# Reviewing a nanobody against a CARD domain-containing protein

The starting nanobody covers a largely helical surface of a CARD domain-containing protein from Percomorphaceae, where leucines and alanines lie among polar and charged side chains. The structures and binding outcomes described here all come from computation, and none has been measured.

Target sequence: MSRLLTVRSQFIERVSEPVLNKLLDKLLQQRVINDQEMESVRSQQSRADKARDVMDTVRRKGREARLLLIAALCEEDRCLSTELNLNEDRLGKSL

Starting nanobody (VHH): QVQLVESGGGLVQPGRSLRLSCAASGYLVSLLSMAWYRQAPGKQRELVASITSRGSTKYADSVKGRFTISRDNGKNTVYLQMNSLKPEDTAVYYCNVRYIDYWGQGTQVTVSS

Folding the sequences together gives this model.
Amino acid sequence: MSRLLTVRSQFIERVSEPVLNKLLDKLLQQRVINDQEMESVRSQQSRADKARDVMDTVRRKGREARLLLIAALCEEDRCLSTELNLNEDRLGKSL
Amino acid sequence: QVQLVESGGGLVQPGRSLRLSCAASGYLVSLLSMAWYRQAPGKQRELVASITSRGSTKYADSVKGRFTISRDNGKNTVYLQMNSLKPEDTAVYYCNVRYIDYWGQGTQVTVSS
């Protein structure tokens, strides 16, 4: 089960637009998303629709993309990532 | 694909220094939090040091004042400078993209007279 699917609705409801912009910049710089996908997200009219588009685009791209979004959220919004139980340090159990 | 490769481990006498390197590929070390963990035989892996994208650092109490985490964004590399090494620091040291399951293979540090 993807950790992102588990938290999808709370991410969409709670992520702020400033945090979304920072996530998008990092995802583009890491090449998780491309310019076309960035433009698609930015064309959404509401914050919630932007958050939904980012989440679902990343989920479609596979495990590496999903992990990089989790790491980025933990970096950019410690409060939200803590409440979603995403910022737990990994102790090597699934290596 | 993200890869992390640790280097710089070895056998050293107590009181000496080592610098570990973590070279990353497929991933920019400047954008996310990076961490060093260590694991001694029969023990759980423990966090040693972390650095955020903004450069803020944290350390385990047992290494505070002796170890320094740093980052060279031009070389896409994270370092752990380990000074005043003690036998208790003996462990395999791992580089990690914090909060997710991207780990290097580890580098052995042995502090022994």

Residues are numbered sequentially along each chain, without an antibody numbering scheme. Replacements are always in the binder, and each round is compared with the template, the best design up to that point.

## Round 1

Replacing Y to L at position 27, T to H at 52, Y to R at 99 and D to Y at 101 is expected to hurt binding. Binder H52 gains a hydrogen bond to target E75, but the pose shifts and L27 mostly loses the packing on target Q30 and L68. In CDR3, R99 sits near the like charge of target R78, and Y101 cannot keep the salt bridge to target R90. These electrostatic costs may contribute. The starting design remains the template.

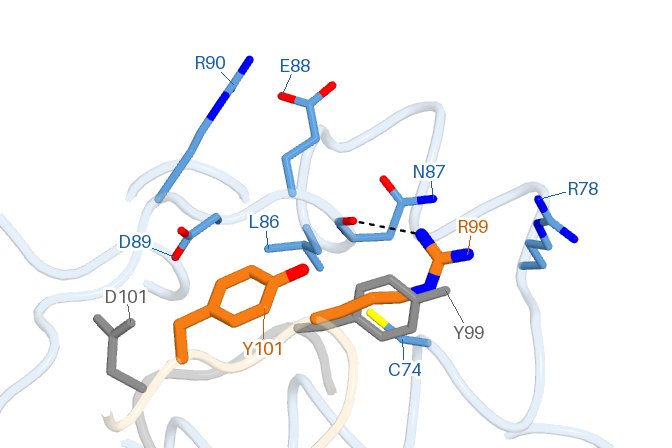
Y to R at 99 and D to Y at 101 near target C74, R78, D89 and R90, with old side chains gray, new ones orange and target residues blue. Throughout, dashed lines are the polar contacts of just the one model drawn; the text counts only contacts that most of the models share.

## Round 2

With L to F at position 32, S to K at 33, R to A at 98 and Y to R at 102, predicted binding is improved. In CDR1, F32 packs on target Q30 and L68, where leucine touched A71 and A72. Binder K33 keeps the backbone hydrogen bond to target E75 and trades serine's side-chain bond for packing.

In CDR3, A98 gives up a salt bridge to target D89, while R102 forms one with target E64 despite the nearby positive R63. The aromatic packing and new charge pair plausibly outweigh the losses, though neither is tested alone. All four replacements enter the template.

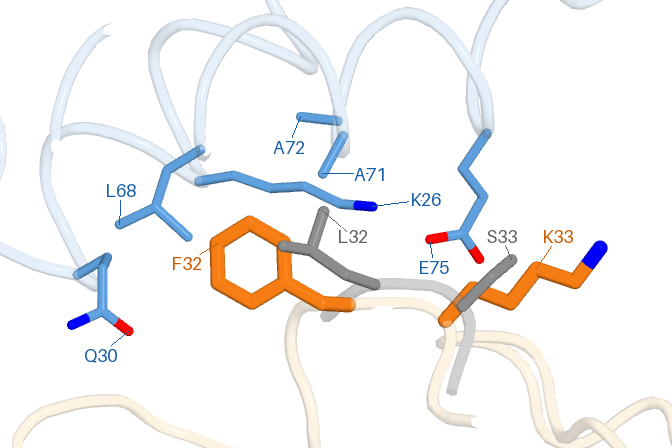
L to F at 32 and S to K at 33, with target Q30, L68, A71, A72 and E75.

## Round 3

Changing L to G at position 28 and L to I at 31 leaves predicted binding essentially unchanged. Binder G28 still hydrogen-bonds to target Q30 through its backbone. The pose shifts, taking I31 from target K26, Q29 and Q30 over to L68, A71, A72 and E75, while binder K33 loses its backbone bond to E75. Gains and losses appear to cancel, and the template stays.

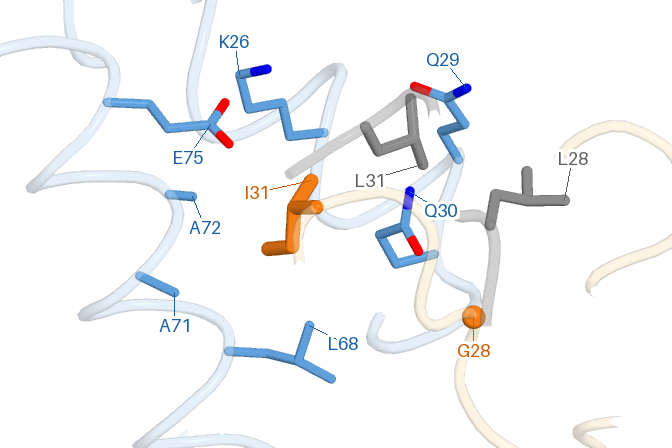
L to I at 31 and L to G at 28, with target K26, Q29, Q30, L68 and A71.

## Round 4

Y to I at position 27, L to M at 28, S to T at 53 and D to Q at 101 are together expected to make little difference to binding. Binder I27 packs on target L68, and M28 retains the backbone bond to target Q30. In CDR2, T53 preserves a hydroxyl and the bonds to target E75, but loses the one to K26. Binder R54's salt bridge to target E76 also goes. Nothing is carried forward.

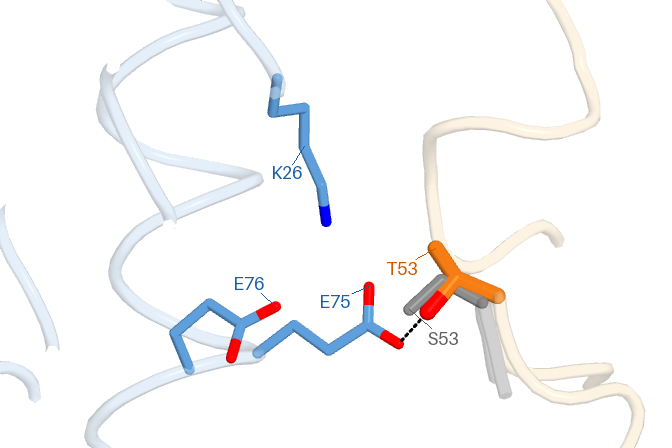
S to T at 53, with target K26, E75 and E76.

## Round 5

The pair L to Y at position 28 and S to A at 53 is predicted to destabilize the complex. Binder Y28 packs on target Q30 instead of Q29. Lacking a hydroxyl, A53 loses the side-chain hydrogen bonds to target K26 and E75, and binder R54 again parts from target E76. The contrast with threonine suggests that the hydroxyl matters, although tyrosine could share the blame. The template is kept.

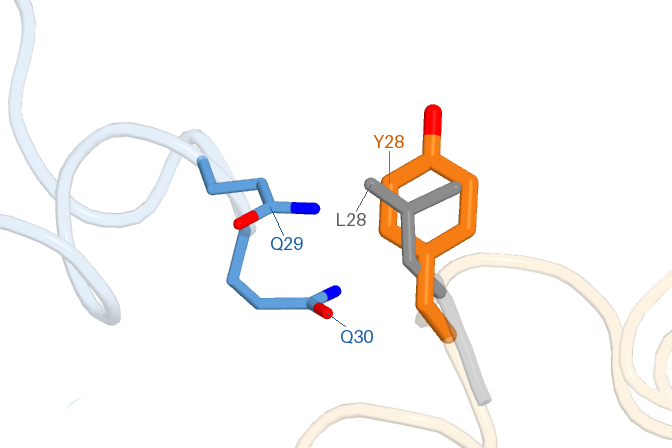
L to Y at 28, with target Q29 and Q30.

## Round 6

Predicted binding is sharply reduced by F to L at position 32, K to A at 33 and R to Y at 102. Binder L32 returns to target A71 and A72, leaving Q30 and L68. A33 holds target E75 only through its backbone, and neutral Y102 packs on target E64 without a salt bridge. This undoes much of round 2, suggesting that these side chains matter as a group. The variant is dropped.

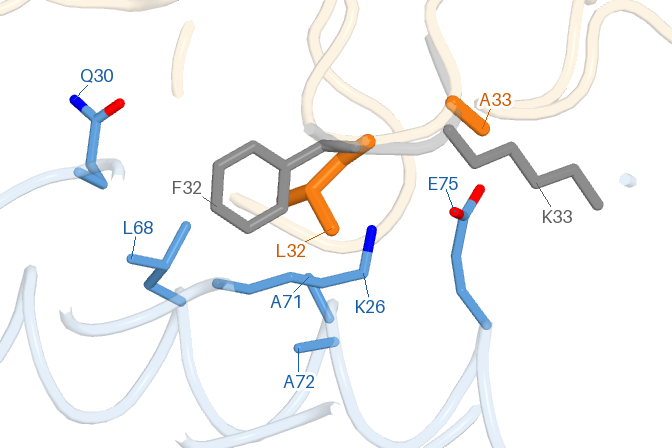
F to L at 32 and K to A at 33, with target Q30, L68, A71, A72 and E75.

## Round 7

L to W at position 31 with S to Q at 53 is expected to hurt binding badly. The variant cannot be placed reliably, so its contacts are unknown. In the template, binder L31 lies against target Q29 and Q30, and S53 bridges target K26 and E75. Larger side chains may not fit these spots. The template stands.

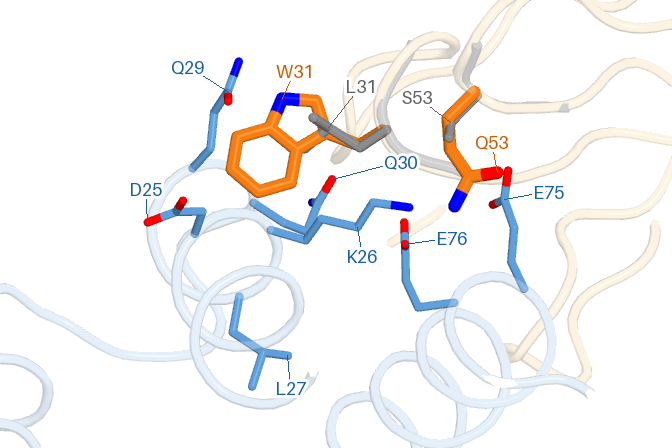
L to W at 31 and S to Q at 53, laid onto the template's pose near target K26, Q29, Q30 and E75.

## Round 8

Introducing L to T at position 28, F to W at 32 and V to Y at 97 reduces predicted binding. Binder W32 hydrogen-bonds to target Q30 and extends its packing to A71 and A72, while Y97 reaches target L68. However, T28 loses the packing on target Q29, and binder K33 loses its backbone bond to target E75. The added bulk may disturb CDR1, but the contacts give no clear explanation. None of these is kept.

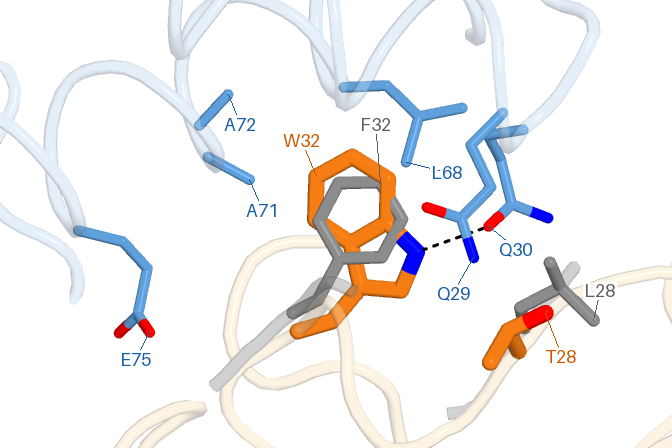
F to W at 32 and L to T at 28, with target Q29, Q30, L68, A71 and A72.

## Round 9

Together, T to D at position 52, S to N at 53, Y to G at 99 and R to Y at 102 are predicted to destabilize the complex severely. No dependable pose emerges. Glycine removes the ring that rests on target A71, C74 and E88, and tyrosine removes the charge paired with target E64. Either could be costly, as could the CDR2 changes. The template is unaltered.

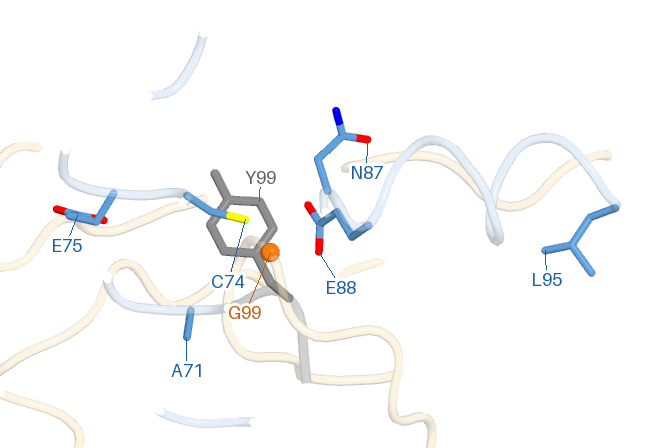
Y to G at 99, with target A71, C74, E75 and E88.

## Round 10

After Y to W at position 27, L to Y at 31, R to I at 54 and R to K at 102, predicted binding is greatly reduced. The binder's placement is uncertain. Position 31 again receives an aromatic ring, and isoleucine cannot replace binder R54's salt bridge to target E76. Lysine preserves the charge at 102, but its own effect is hidden among the other changes. The set is discarded.

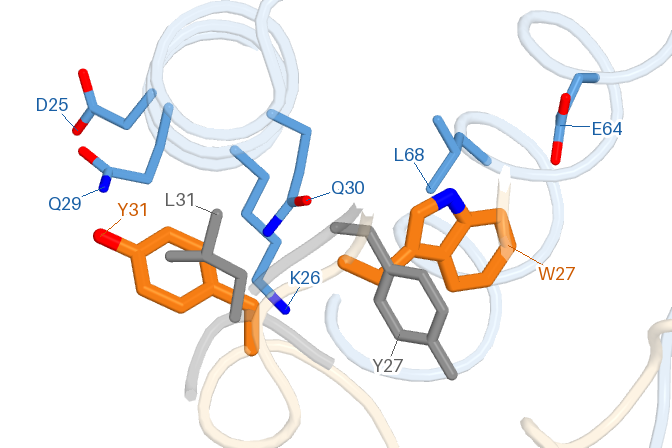
L to Y at 31 and Y to W at 27, with target K26, Q29, Q30 and L68.

## Round 11

F to L at position 32 and Y to I at 99 are expected to hurt binding greatly, and yield no trustworthy pose. Both exchange an aromatic ring for a smaller aliphatic group, one over target Q30 and L68, the other over target A71, C74 and E88. Hydrophobic character alone therefore seems insufficient in at least one of these places. The template keeps both rings.

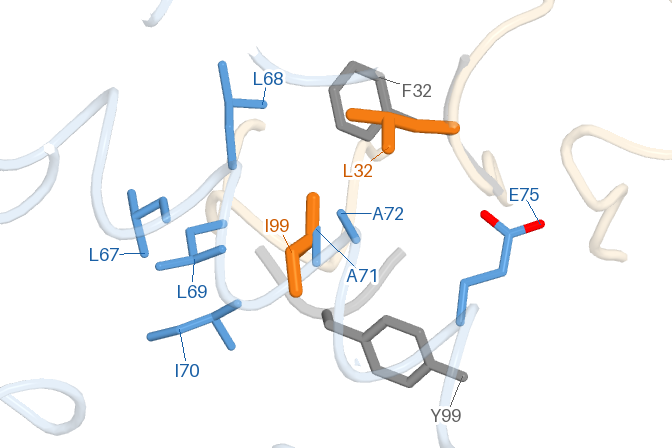
Y to I at 99 and F to L at 32, laid onto the template's pose near target L68, A71, A72 and E75.

## Round 12

Combining L to R at position 28, S to N at 53, Y to N at 99 and R to Y at 102 is predicted to destabilize the complex strongly. The structure is too uncertain to interpret. As in round 9, the binder loses S53, Y99 and R102 together, so the two results may share a cause. The template carries on.

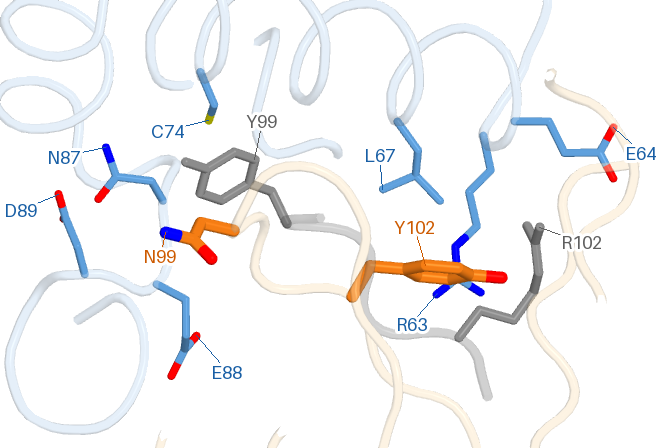
Y to N at 99 and R to Y at 102, with target R63, E64, L67, C74 and E88.

## Round 13

L to I at position 31, M to N at 34 and T to D at 52 are predicted to stabilize the complex. Binder I31 keeps leucine's contacts and adds packing on target K26. Nearby, binder L28 gains packing on target Q30 and F32 on A71, while framework V2 makes a backbone hydrogen bond to target E64.

A snugger CDR1 may explain the gain, though isoleucine brought no net benefit in round 3. Neither methionine nor asparagine at 34 touches the target steadily, and D52 sits near the like charge of target E75, so the contacts show no benefit from either replacement. All three join the template.

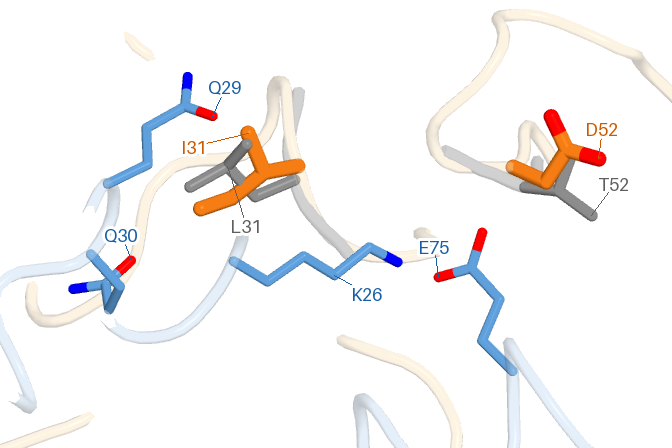
L to I at 31 and T to D at 52, with target K26, Q29, Q30 and E75.

## Round 14

Predicted binding is reduced with I to G at position 31, F to L at 32 and A to V at 98. Binder G31 keeps its backbone bond to target K26 but loses the packing on K26, Q29 and Q30. L32 no longer reaches target L68, V98 makes no lasting contact, and the pose shifts. Thinner CDR1 packing is a likely cause. The round 13 template remains.

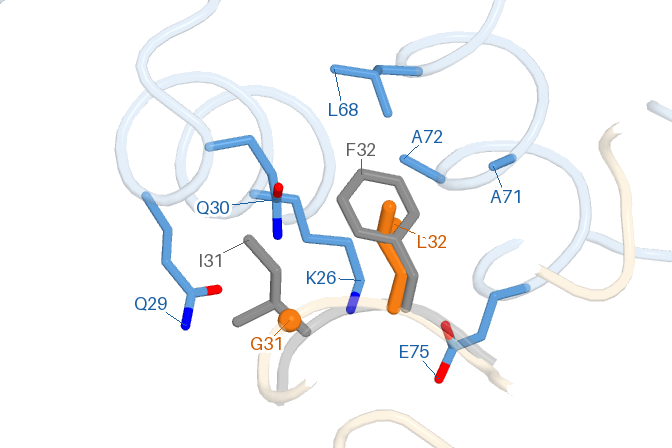
F to L at 32 and I to G at 31, with target K26, Q29, Q30 and L68.

## Round 15

G to I at position 26, Y to N at 27, D to K at 52 and I to F at 100 are expected to hurt binding. The binder adopts a different pose. I26 packs on target Q30 and L68 but loses glycine's backbone bond, and F100 covers target E64, L67 and L68. Binder K52 pairs with target D89, rather than with E75, which lay beside the aspartate. These new contacts apparently do not compensate for the old arrangement, and the template is retained.

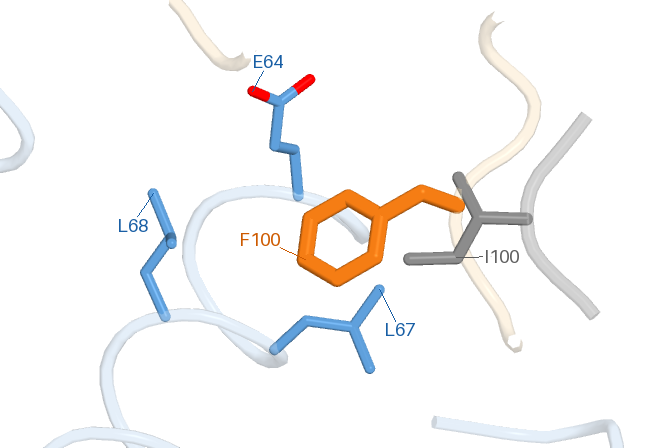
I to F at 100, with the old binder laid onto the new pose beside target E64, L67 and L68.

## Round 16

Replacing L to G at position 28 and I to T at 100 is expected to help binding. Binder G28 sheds its side-chain packing but keeps the backbone bond to target Q30. T100 stays on target L67 and releases A71. The pose shifts, and binder R102 gains packing on L67 while I31 loses its backbone bond to target K26. Smaller side chains may let the loops settle better, but the contacts do not fully explain the gain. Both replacements enter the template.

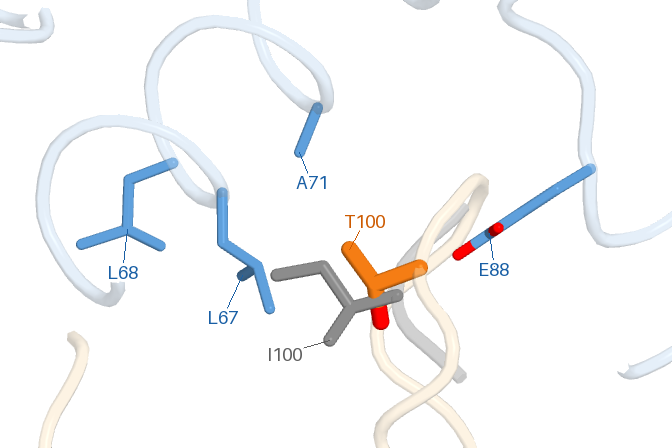
I to T at 100, with target L67, L68, A71 and E88.

## Round 17

With F to L at position 32, K to S at 33, T to I at 100 and R to Y at 102, predicted binding is steeply reduced. All four restore starting residues. Binder S33 regains a side-chain bond to target E75, and I100 packs more widely. Yet L32 touches only target A71, Y102 lacks the salt bridge to target E64, and in the shifted pose binder Y99 leaves target C74 and E75. These losses probably dominate, and the template stays.

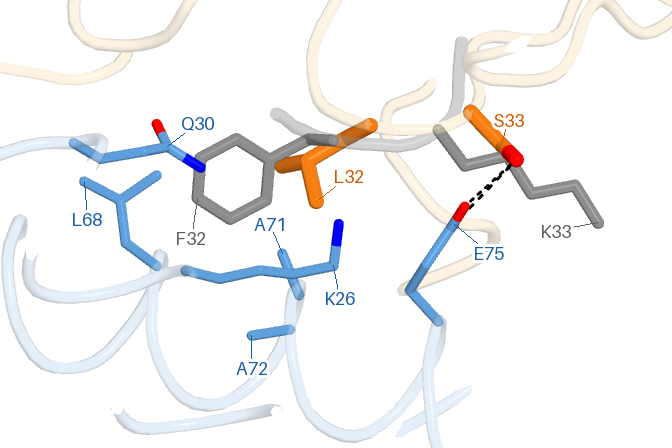
F to L at 32 and K to S at 33, with target Q30, L68, A71, A72 and E75.

## What this target wants from a binder

The best design comes from round 16 and carries the replacements of rounds 2, 13 and 16. Its predicted binding is far better than the start's, and its interface is modelled with confidence.

Final sequence: QVQLVESGGGLVQPGRSLRLSCAASGYGVSIFKNAWYRQAPGKQRELVASIDSRGSTKYADSVKGRFTISRDNGKNTVYLQMNSLKPEDTAVYYCNVAYTDRWGQGTQVTVSS

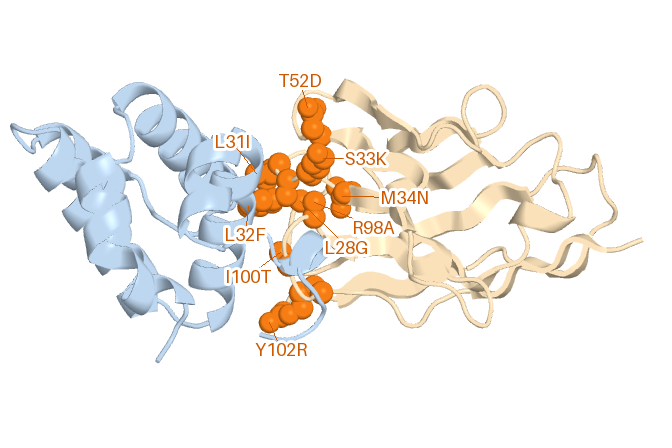
The whole final complex, with the target pale blue, the binder pale orange and side chains that differ from the start as orange spheres.

In CDR1, the predictions favor phenylalanine at 32, spanning target Q30, L68, A71 and A72, and a medium aliphatic side chain at 31, against target K26, Q29 and Q30. Position 28 bonds to Q30 through its backbone, so glycine suffices. Target E75 is held by the backbone of binder K33 and by S53, whose small hydroxyl side chain also reaches target K26.

In CDR3, they favor tyrosine at 99, packing on target C74 and E75 and hydrogen-bonding to R78. A compact threonine at 100 rests on target L67, and arginine at 102 pairs with target E64.

The predictions argue against aromatics or glycine at 31, leucine or tryptophan at 32, alanine or amide side chains at 53, and giving up Y99 or R102. Every round changes several residues, so these preferences are inferred from combinations. Extra contacts alone are a poor guide, since bulkier variants can add them while predicted binding falls.